# Shaping a nanobody against a cyanovirin-N domain protein

Our target is a cyanovirin-N domain-containing protein from Pseudogymnoascus: MHLKTCALSVALLSGLASAYVPIGYGQQLQNNDQANHWVVWVEGKSACPNSRTLGLLVKSPCGQKFKYDGVEYKLADCDQSNEPKSLVSGGVSWSCKLDHDKINCHSGTHDIVKHGYCK

Our starting binder is a nanobody: QVQLVESGGGLVQVGGSLRLSCVVSGSVSRIFGMGWYRQAPGKRREMVADIFSDGVTYYAGSVKGRFTISRDNAKKTSYLQMNNVKPEDTGVYYCRLIGAYTYWGQGTQVTVSS

A model of the two together, with the target as the first chain:
């Protein structure tokens, strides 16, 4: 009655070896006179329910850890305007590119202005 | 302090044209986008047009093909050219600036008369 051990081990290893996902980034708008927030999400998926807040736009988003599917990421190489130029995870690095878009969030969630993505 | 100053509002006949201007005064560290929103009495404020720092533009479906947003980066100014106006274009038009903060102007009235 112990036939499940090998299957569970294989599934867990496969899950931990999952490929990195592309990361969208931008700002979530706030009310008048409030600083906007840096946000990230999985590029190609809906940002509004899946975004992570990294802090105020007047501060750097770089070095802030976030996770998707058990994989930890950070934005990196921020310029003088706090714009990130790279994404890093586990010693791997990707370049970020500008790709502006407007994302309408529903149900009392503020809209997101996409800056770009990193992949 | 950052201020947005709108101008160019007023009375315009159906089918006519009007040009709105919004000048940014004060120090803004970075402009990611500028836009125009409008609000009719009893209705929610709605997006009319947005222009981002890379030149990409967006329009509400109701104004696409009739309105054109543009900007002059040297003058820190956004323009909304309103052509072939309709009665439903009546409302208060607000300039919006997206930087590290979101800024709004005080609004300028546009009234389309038949």

The site is mostly loops. The binder's CDR1 meets target Leu57 and Glu83, CDR2 sits against target His100, Lys102 and Val113, and CDR3 follows the target loop from Leu29 to Asn36. Numbering is sequential along each chain, with no antibody scheme.

Every structure and binding effect here is computed rather than measured. Each round mutates the parent sequence, our best design so far, and is judged against it. Only improvements carry forward.

## Round 1: Asp50 to Asn, Ser53 to Leu, Ile98 to Met

With these mutations, predicted association is disfavored relative to the parent sequence. Binder Asp50 starts in a salt bridge with target Lys102, while Ser53 grazes target His100 and Ile98 touches target Leu29. The variant has no reliable pose, perhaps because neutral Asn cannot keep that bridge.

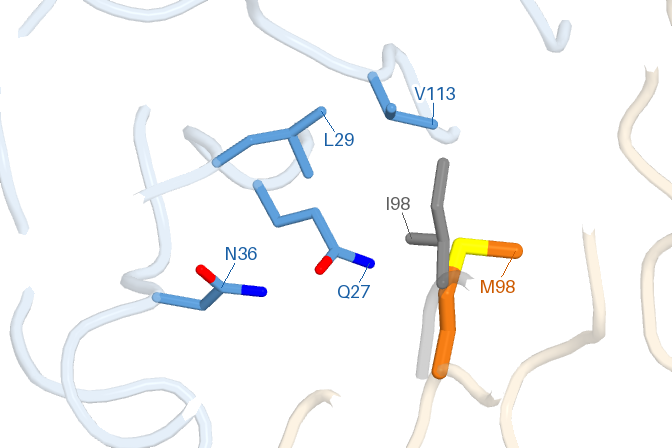
Ile98 to Met near target Leu29 and Val113, with the old side chain gray, the new orange and target residues blue. Here and below, any dashes link polar atoms that lie close in one sampled model; a bond that most other predictions lack is treated as absent in the text.

## Round 2: Tyr101 to Gln

Were the binder to take on Gln101, we would expect a loss of binding. Its tyrosine lies against target Asp33, Gln34, Ala35 and Val58. Glutamine leaves the placement uncertain, suggesting that this patch prefers a broad ring.

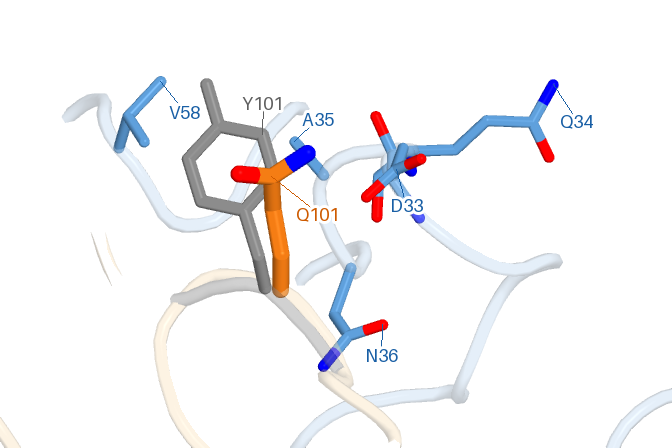
Tyr101 to Gln, overlaid near target Gln34 and Ala35.

## Round 3: Phe32 to Leu, Ile98 to Leu

Note that this pair weakens predicted affinity. Binder Phe32 rests on target Leu57 and His115, and Ile98 on target Leu29. Both stay hydrophobic, yet no dependable pose emerges, so shape may matter.

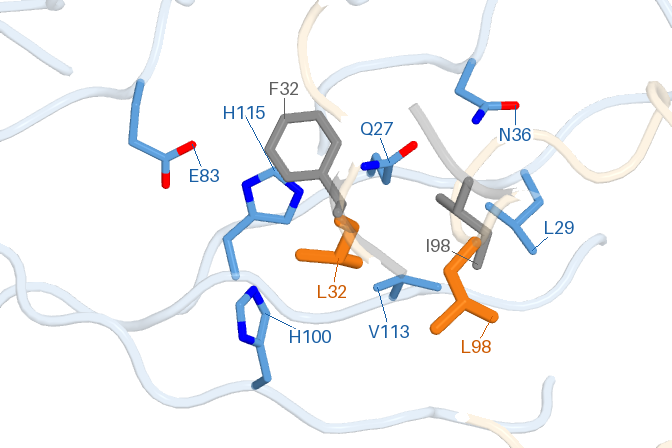
Phe32 to Leu and Ile98 to Leu, overlaid near target Leu29 and His115.

## Round 4: Tyr101 to Pro

In terms of predicted binding, Pro101 is a step backward. Proline removes the aromatic ring lying over target Gln34 and Ala35, and it constrains the backbone. Either could explain why the binder cannot be placed reliably.

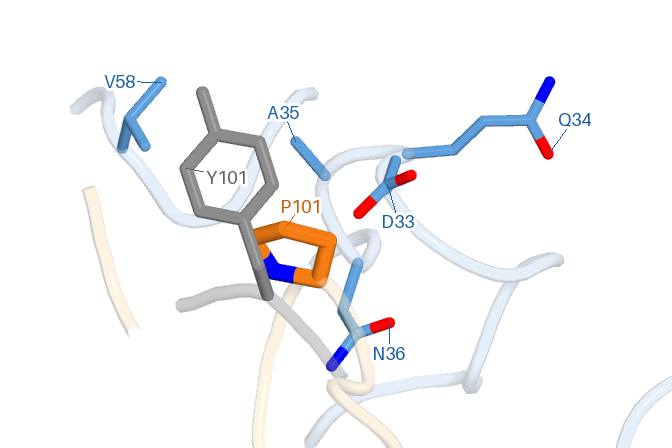
Tyr101 to Pro, overlaid near target Gln34 and Ala35.

## Round 5: Phe52 to Leu

With Leu52, the binder's modelled hold loosens. The original ring leans on target His100 and Val113. Leucine may fit that surface poorly, though we have no trustworthy pose to check.

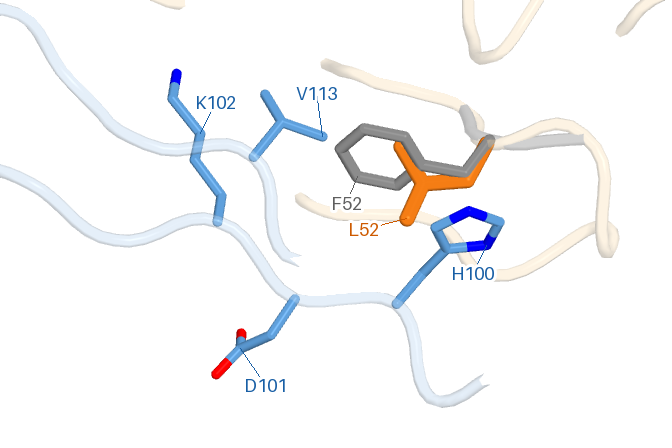
Phe52 to Leu, overlaid near target His100 and Val113.

## Round 6: Phe32 to Leu, Ser53 to Tyr, Asp54 to Gln

With these in place, we predict the target is engaged less well. They remove the ring on target Leu57, add bulk beside target His100 and replace an aspartate hydrogen-bonded to that histidine. The new contacts are uncertain, and any of the three could be responsible.

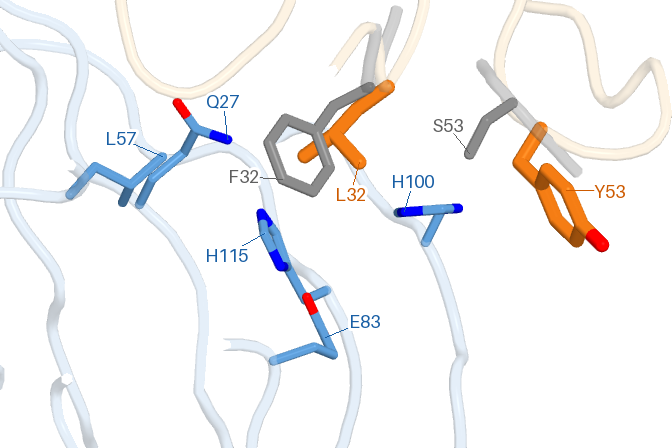
Phe32 to Leu and Ser53 to Tyr, overlaid near target Leu57 and His100.

## Round 7: Asp54 to Leu, Arg96 to Lys, Tyr101 to Leu

For the binder carrying this trio, computed association is disfavored, and its pose is unresolved. Leucines offer neither Asp54's hydrogen bond to target His100 nor Tyr101's ring. Binder Lys96, meanwhile, keeps the positive charge that arginine holds near target Lys102.

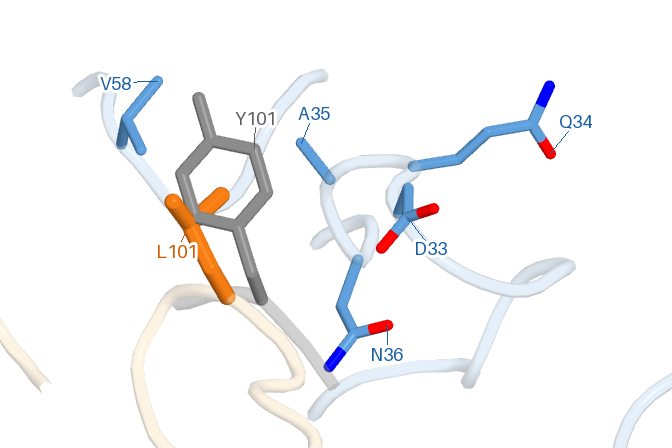
Tyr101 to Leu near target Gln34 and Val58.

## Round 8: Phe52 to Ile

Give the binder Ile52, and the predicted result is improved binding, so this becomes the parent sequence. The side chain now touches target His100 and Lys102 instead of His100 and Val113. Binder Tyr58 moves a hydrogen bond from the backbone of target His100 to that of Lys102. Binder Asp50 adds packing against this lysine, Tyr37 loses its bond to it, and Phe32 reaches target Gln27.

Leucine is the same size and fares worse, so isoleucine's branching near the backbone may suit this surface better.

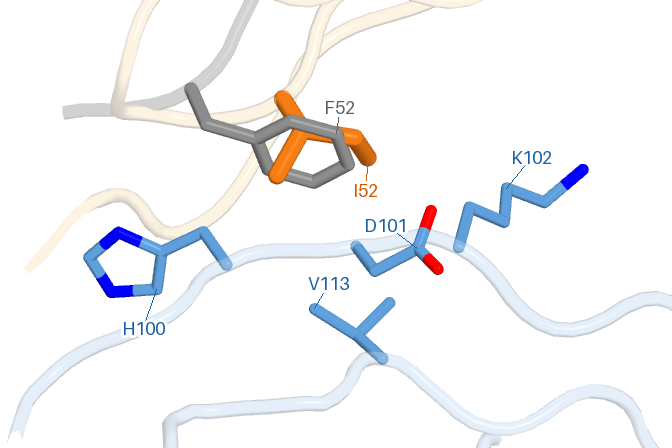
Phe52 to Ile near target His100, Lys102 and Val113.

## Round 9: Arg30 to Met, Phe32 to Met, Tyr103 to His

Note that this set sharply weakens predicted affinity, leaving no clear pose. Methionines cannot reproduce binder Arg30's salt bridge to target Glu83, or Phe32's flat face against target Gln27, Leu57 and His115. Binder Tyr103 has no consistent contact to lose.

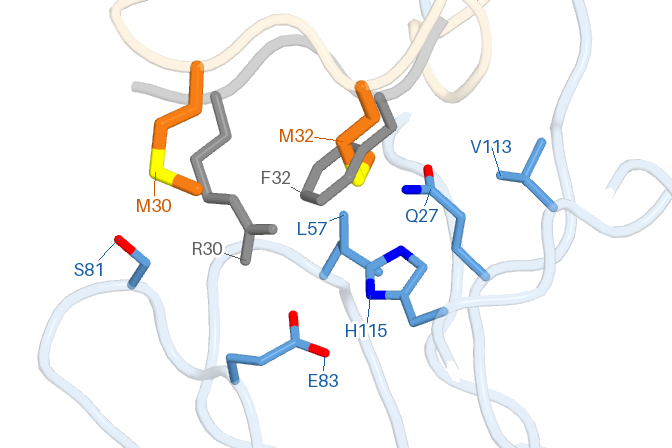
Phe32 to Met and Arg30 to Met, overlaid near target Leu57 and Glu83.

## Round 10: Thr102 to Glu

For predicted binding, Glu102 is a large step backward. The binder's threonine hydrogen-bonds to target Asn36. Glutamate yields no convincing arrangement, and may be too long or too charged for this loop.

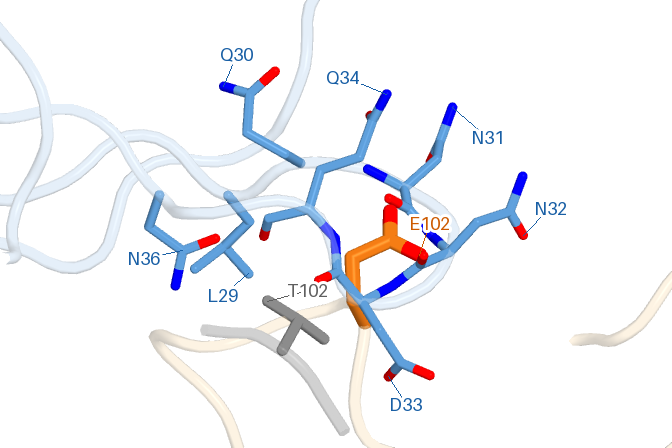
Thr102 to Glu, overlaid near target Asn31 and Asn36.

## Round 11: Ile52 to Met, Ile98 to Thr, Tyr101 to Asp

With these three, the modelled hold loosens greatly. Binder Ile52 touches target His100 and Lys102, Ile98 meets target Leu29 and Val113, and Tyr101 covers target Asp33. The variant's contacts are unknown, but lost hydrophobic packing and repulsion between aspartates are plausible costs.

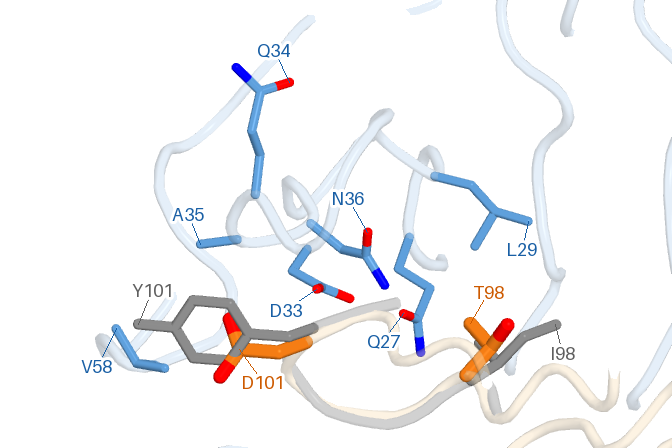
Tyr101 to Asp and Ile98 to Thr, overlaid near target Leu29 and Asp33.

## Round 12: Tyr58 to Phe, Gly99 to Ala, Thr102 to Ser

With these in place, the target is predicted to be engaged better, and we have a new parent sequence. Lacking the hydroxyl, binder Phe58 gives up hydrogen bonds to target Asp101 and Lys102, and lies across both, plus His100 and Val113. Binder Ala99 keeps the backbone bond to target Asn36. Binder Ser102 trades threonine's bond to target Asn36 for one to the backbone of target Gln30, and touches neighboring Asn31.

The pose also shifts. The binder gains packing against target Val58, Thr109 and Val113, but loses the Glu83 salt bridge and ring contacts with Gln27 and His115. We cannot credit any single mutation.

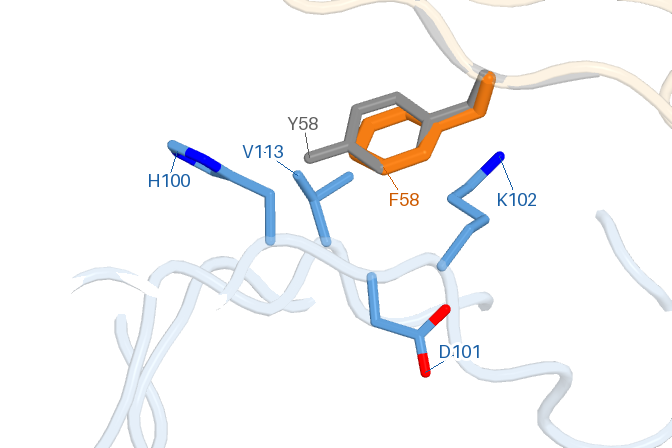
Tyr58 to Phe near target His100 and Lys102, with the old binder laid onto the new pose.

## Round 13: Asp50 to Lys, Phe58 to Leu, Tyr101 to Lys

For this variant, predicted association is strongly disfavored, with no credible pose. Binder Lys50 would turn the salt bridge with target Lys102 into likely repulsion. The rings against target His100 and Gln34 disappear too.

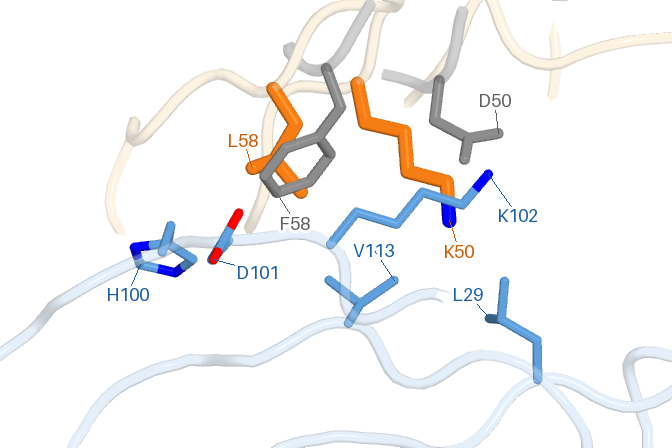
Phe58 to Leu and Asp50 to Lys near target His100 and Lys102.

## Round 14: Ile52 to Met, Asp54 to Asn

Give the binder this pair, and we expect an improvement in binding, so both enter the parent sequence. Binder position 52 still touches target Val113, and 54 still only brushes target His100. The contacts do not explain the gain.

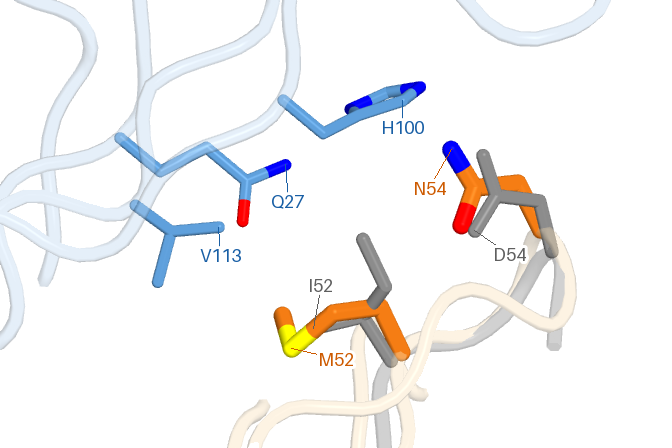
Ile52 to Met and Asp54 to Asn near target His100 and Val113.

## Round 15: Asp50 to Ala, Tyr101 to Glu, Ser102 to Thr

Note that predicted affinity falls steeply here. The binder loses its charge partner for target Lys102 and its ring on target Gln34 and Ala35, while adding a methyl beside target Gln30. The pose is uncertain, and these effects cannot be separated.

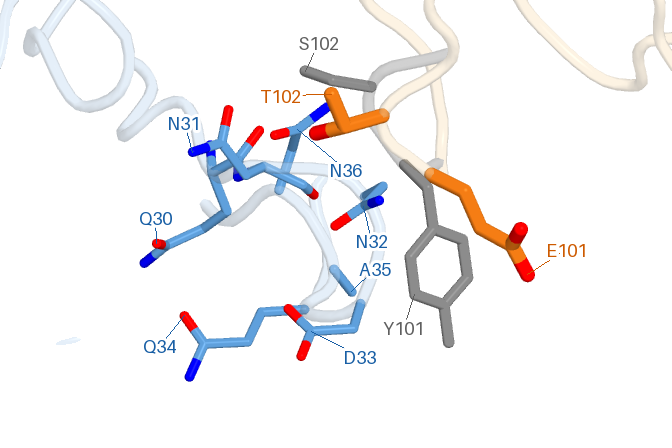
Ser102 to Thr and Tyr101 to Glu, overlaid near target Gln30 and Gln34.

## Round 16: Phe32 to Leu, Ser102 to Ala

In computed binding, this pair is a major setback, without a reliable pose. The ring on target Leu57 and Val58 goes, as does the hydroxyl bonded to target Gln30. Either loss might matter.

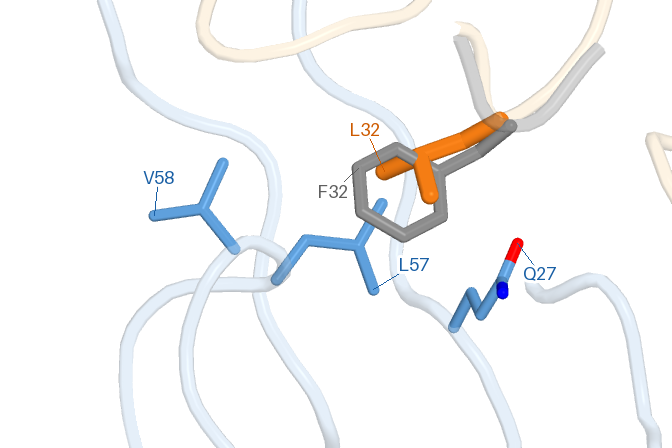
Phe32 to Leu, overlaid near target Leu57 and Val58.

## Round 17: Met52 to Glu, Ile98 to Ser

With these two, the predicted hold loosens markedly, and the placement becomes unclear. Polar side chains replace those against target Val113 and Leu29, probably a poor match for such hydrophobic partners.

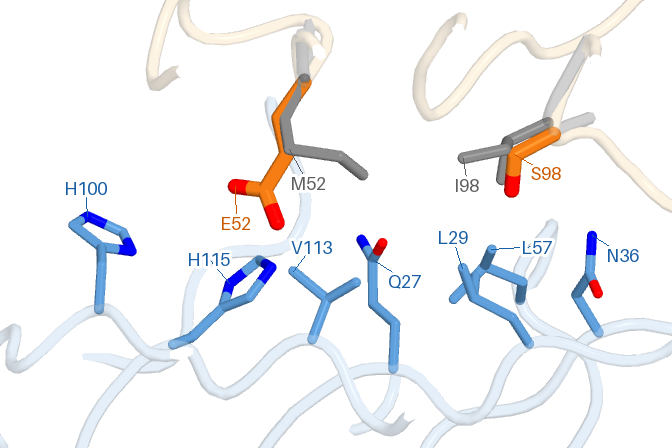
Ile98 to Ser and Met52 to Glu, overlaid near target Leu29 and Val113.

## Round 18: Ile98 to Val, Ser102 to Lys

With both in place, modelled engagement is far worse, and no firm pose appears. Valine may fall short of target Leu29, while lysine may crowd target Gln30 and Asn31, where serine fits.

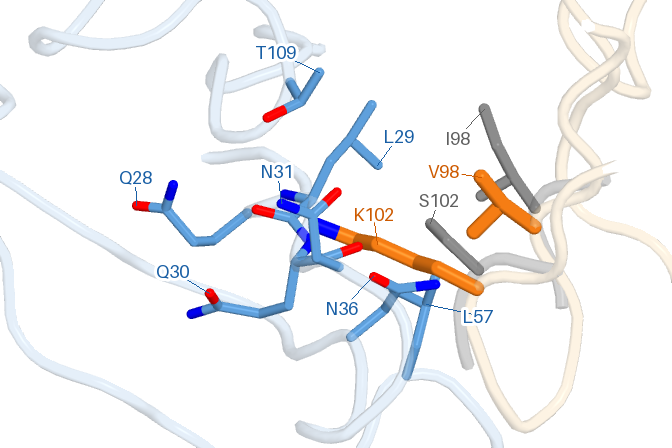
Ser102 to Lys and Ile98 to Val, overlaid near target Leu29 and Gln30.

## Round 19: Val56 to Arg, Ala100 to Ser

For the binder carrying this pair, predicted association is strongly disfavored. Where valine rests on target His100, arginine hydrogen-bonds to its backbone and forms a salt bridge with target Asp101. Binder Ser100 keeps the backbone bond to target Asn36.

The pose shifts, restoring contacts with target Glu83 and His115, but binder Phe32 leaves target Leu57 and Val58, and Phe58 leaves target His100. The lost packing may outweigh the new polar bonds.

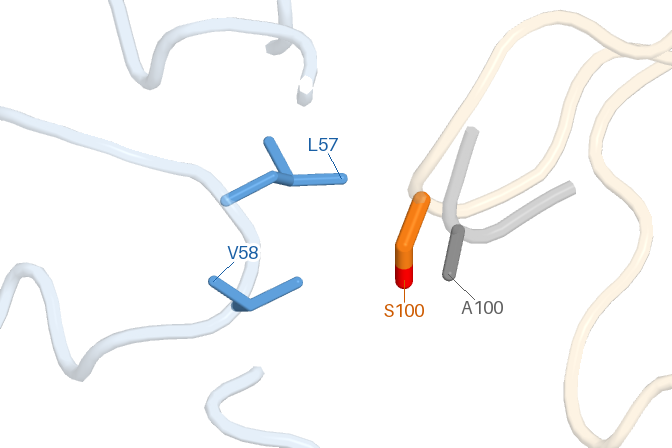
Ala100 to Ser near target Leu57 and Val58, with the old binder laid onto the new pose.

## What this target wants

The best design comes from round 14: QVQLVESGGGLVQVGGSLRLSCVVSGSVSRIFGMGWYRQAPGKRREMVADIMSNGVTFYAGSVKGRFTISRDNAKKTSYLQMNNVKPEDTGVYYCRLIAAYSYWGQGTQVTVSS

It carries Phe52 to Met, Asp54 to Asn, Tyr58 to Phe, Gly99 to Ala and Thr102 to Ser. Its interface is confidently modelled, and its predicted binding is far better than at the start.

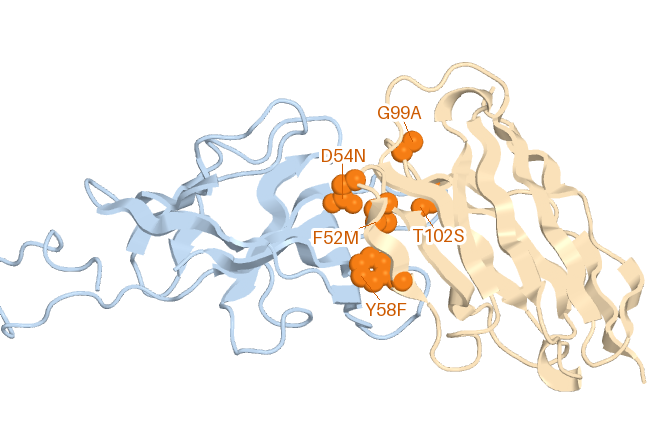
The final complex, with the target pale blue, the binder pale orange and mutated side chains as orange spheres.

The predictions favor three binder rings: Phe32 on target Leu57 and Val58, Phe58 across target His100 to Lys102, and Tyr101 on target Gln34 and Ala35. They favor hydrophobic Met52 and Ile98 against target Val113 and Leu29, and acidic Asp50 opposite target Lys102. In CDR3, the preferred design has backbone bonds from positions 99 and 100 to target Asn36, and a small hydroxyl side chain at 102.

Single mutations argue against binder Leu52, Gln101, Pro101 and Glu102. Combined mutations suggest, less firmly, that we avoid removing the charge at 50, replacing the ring at 32 or making 98 polar.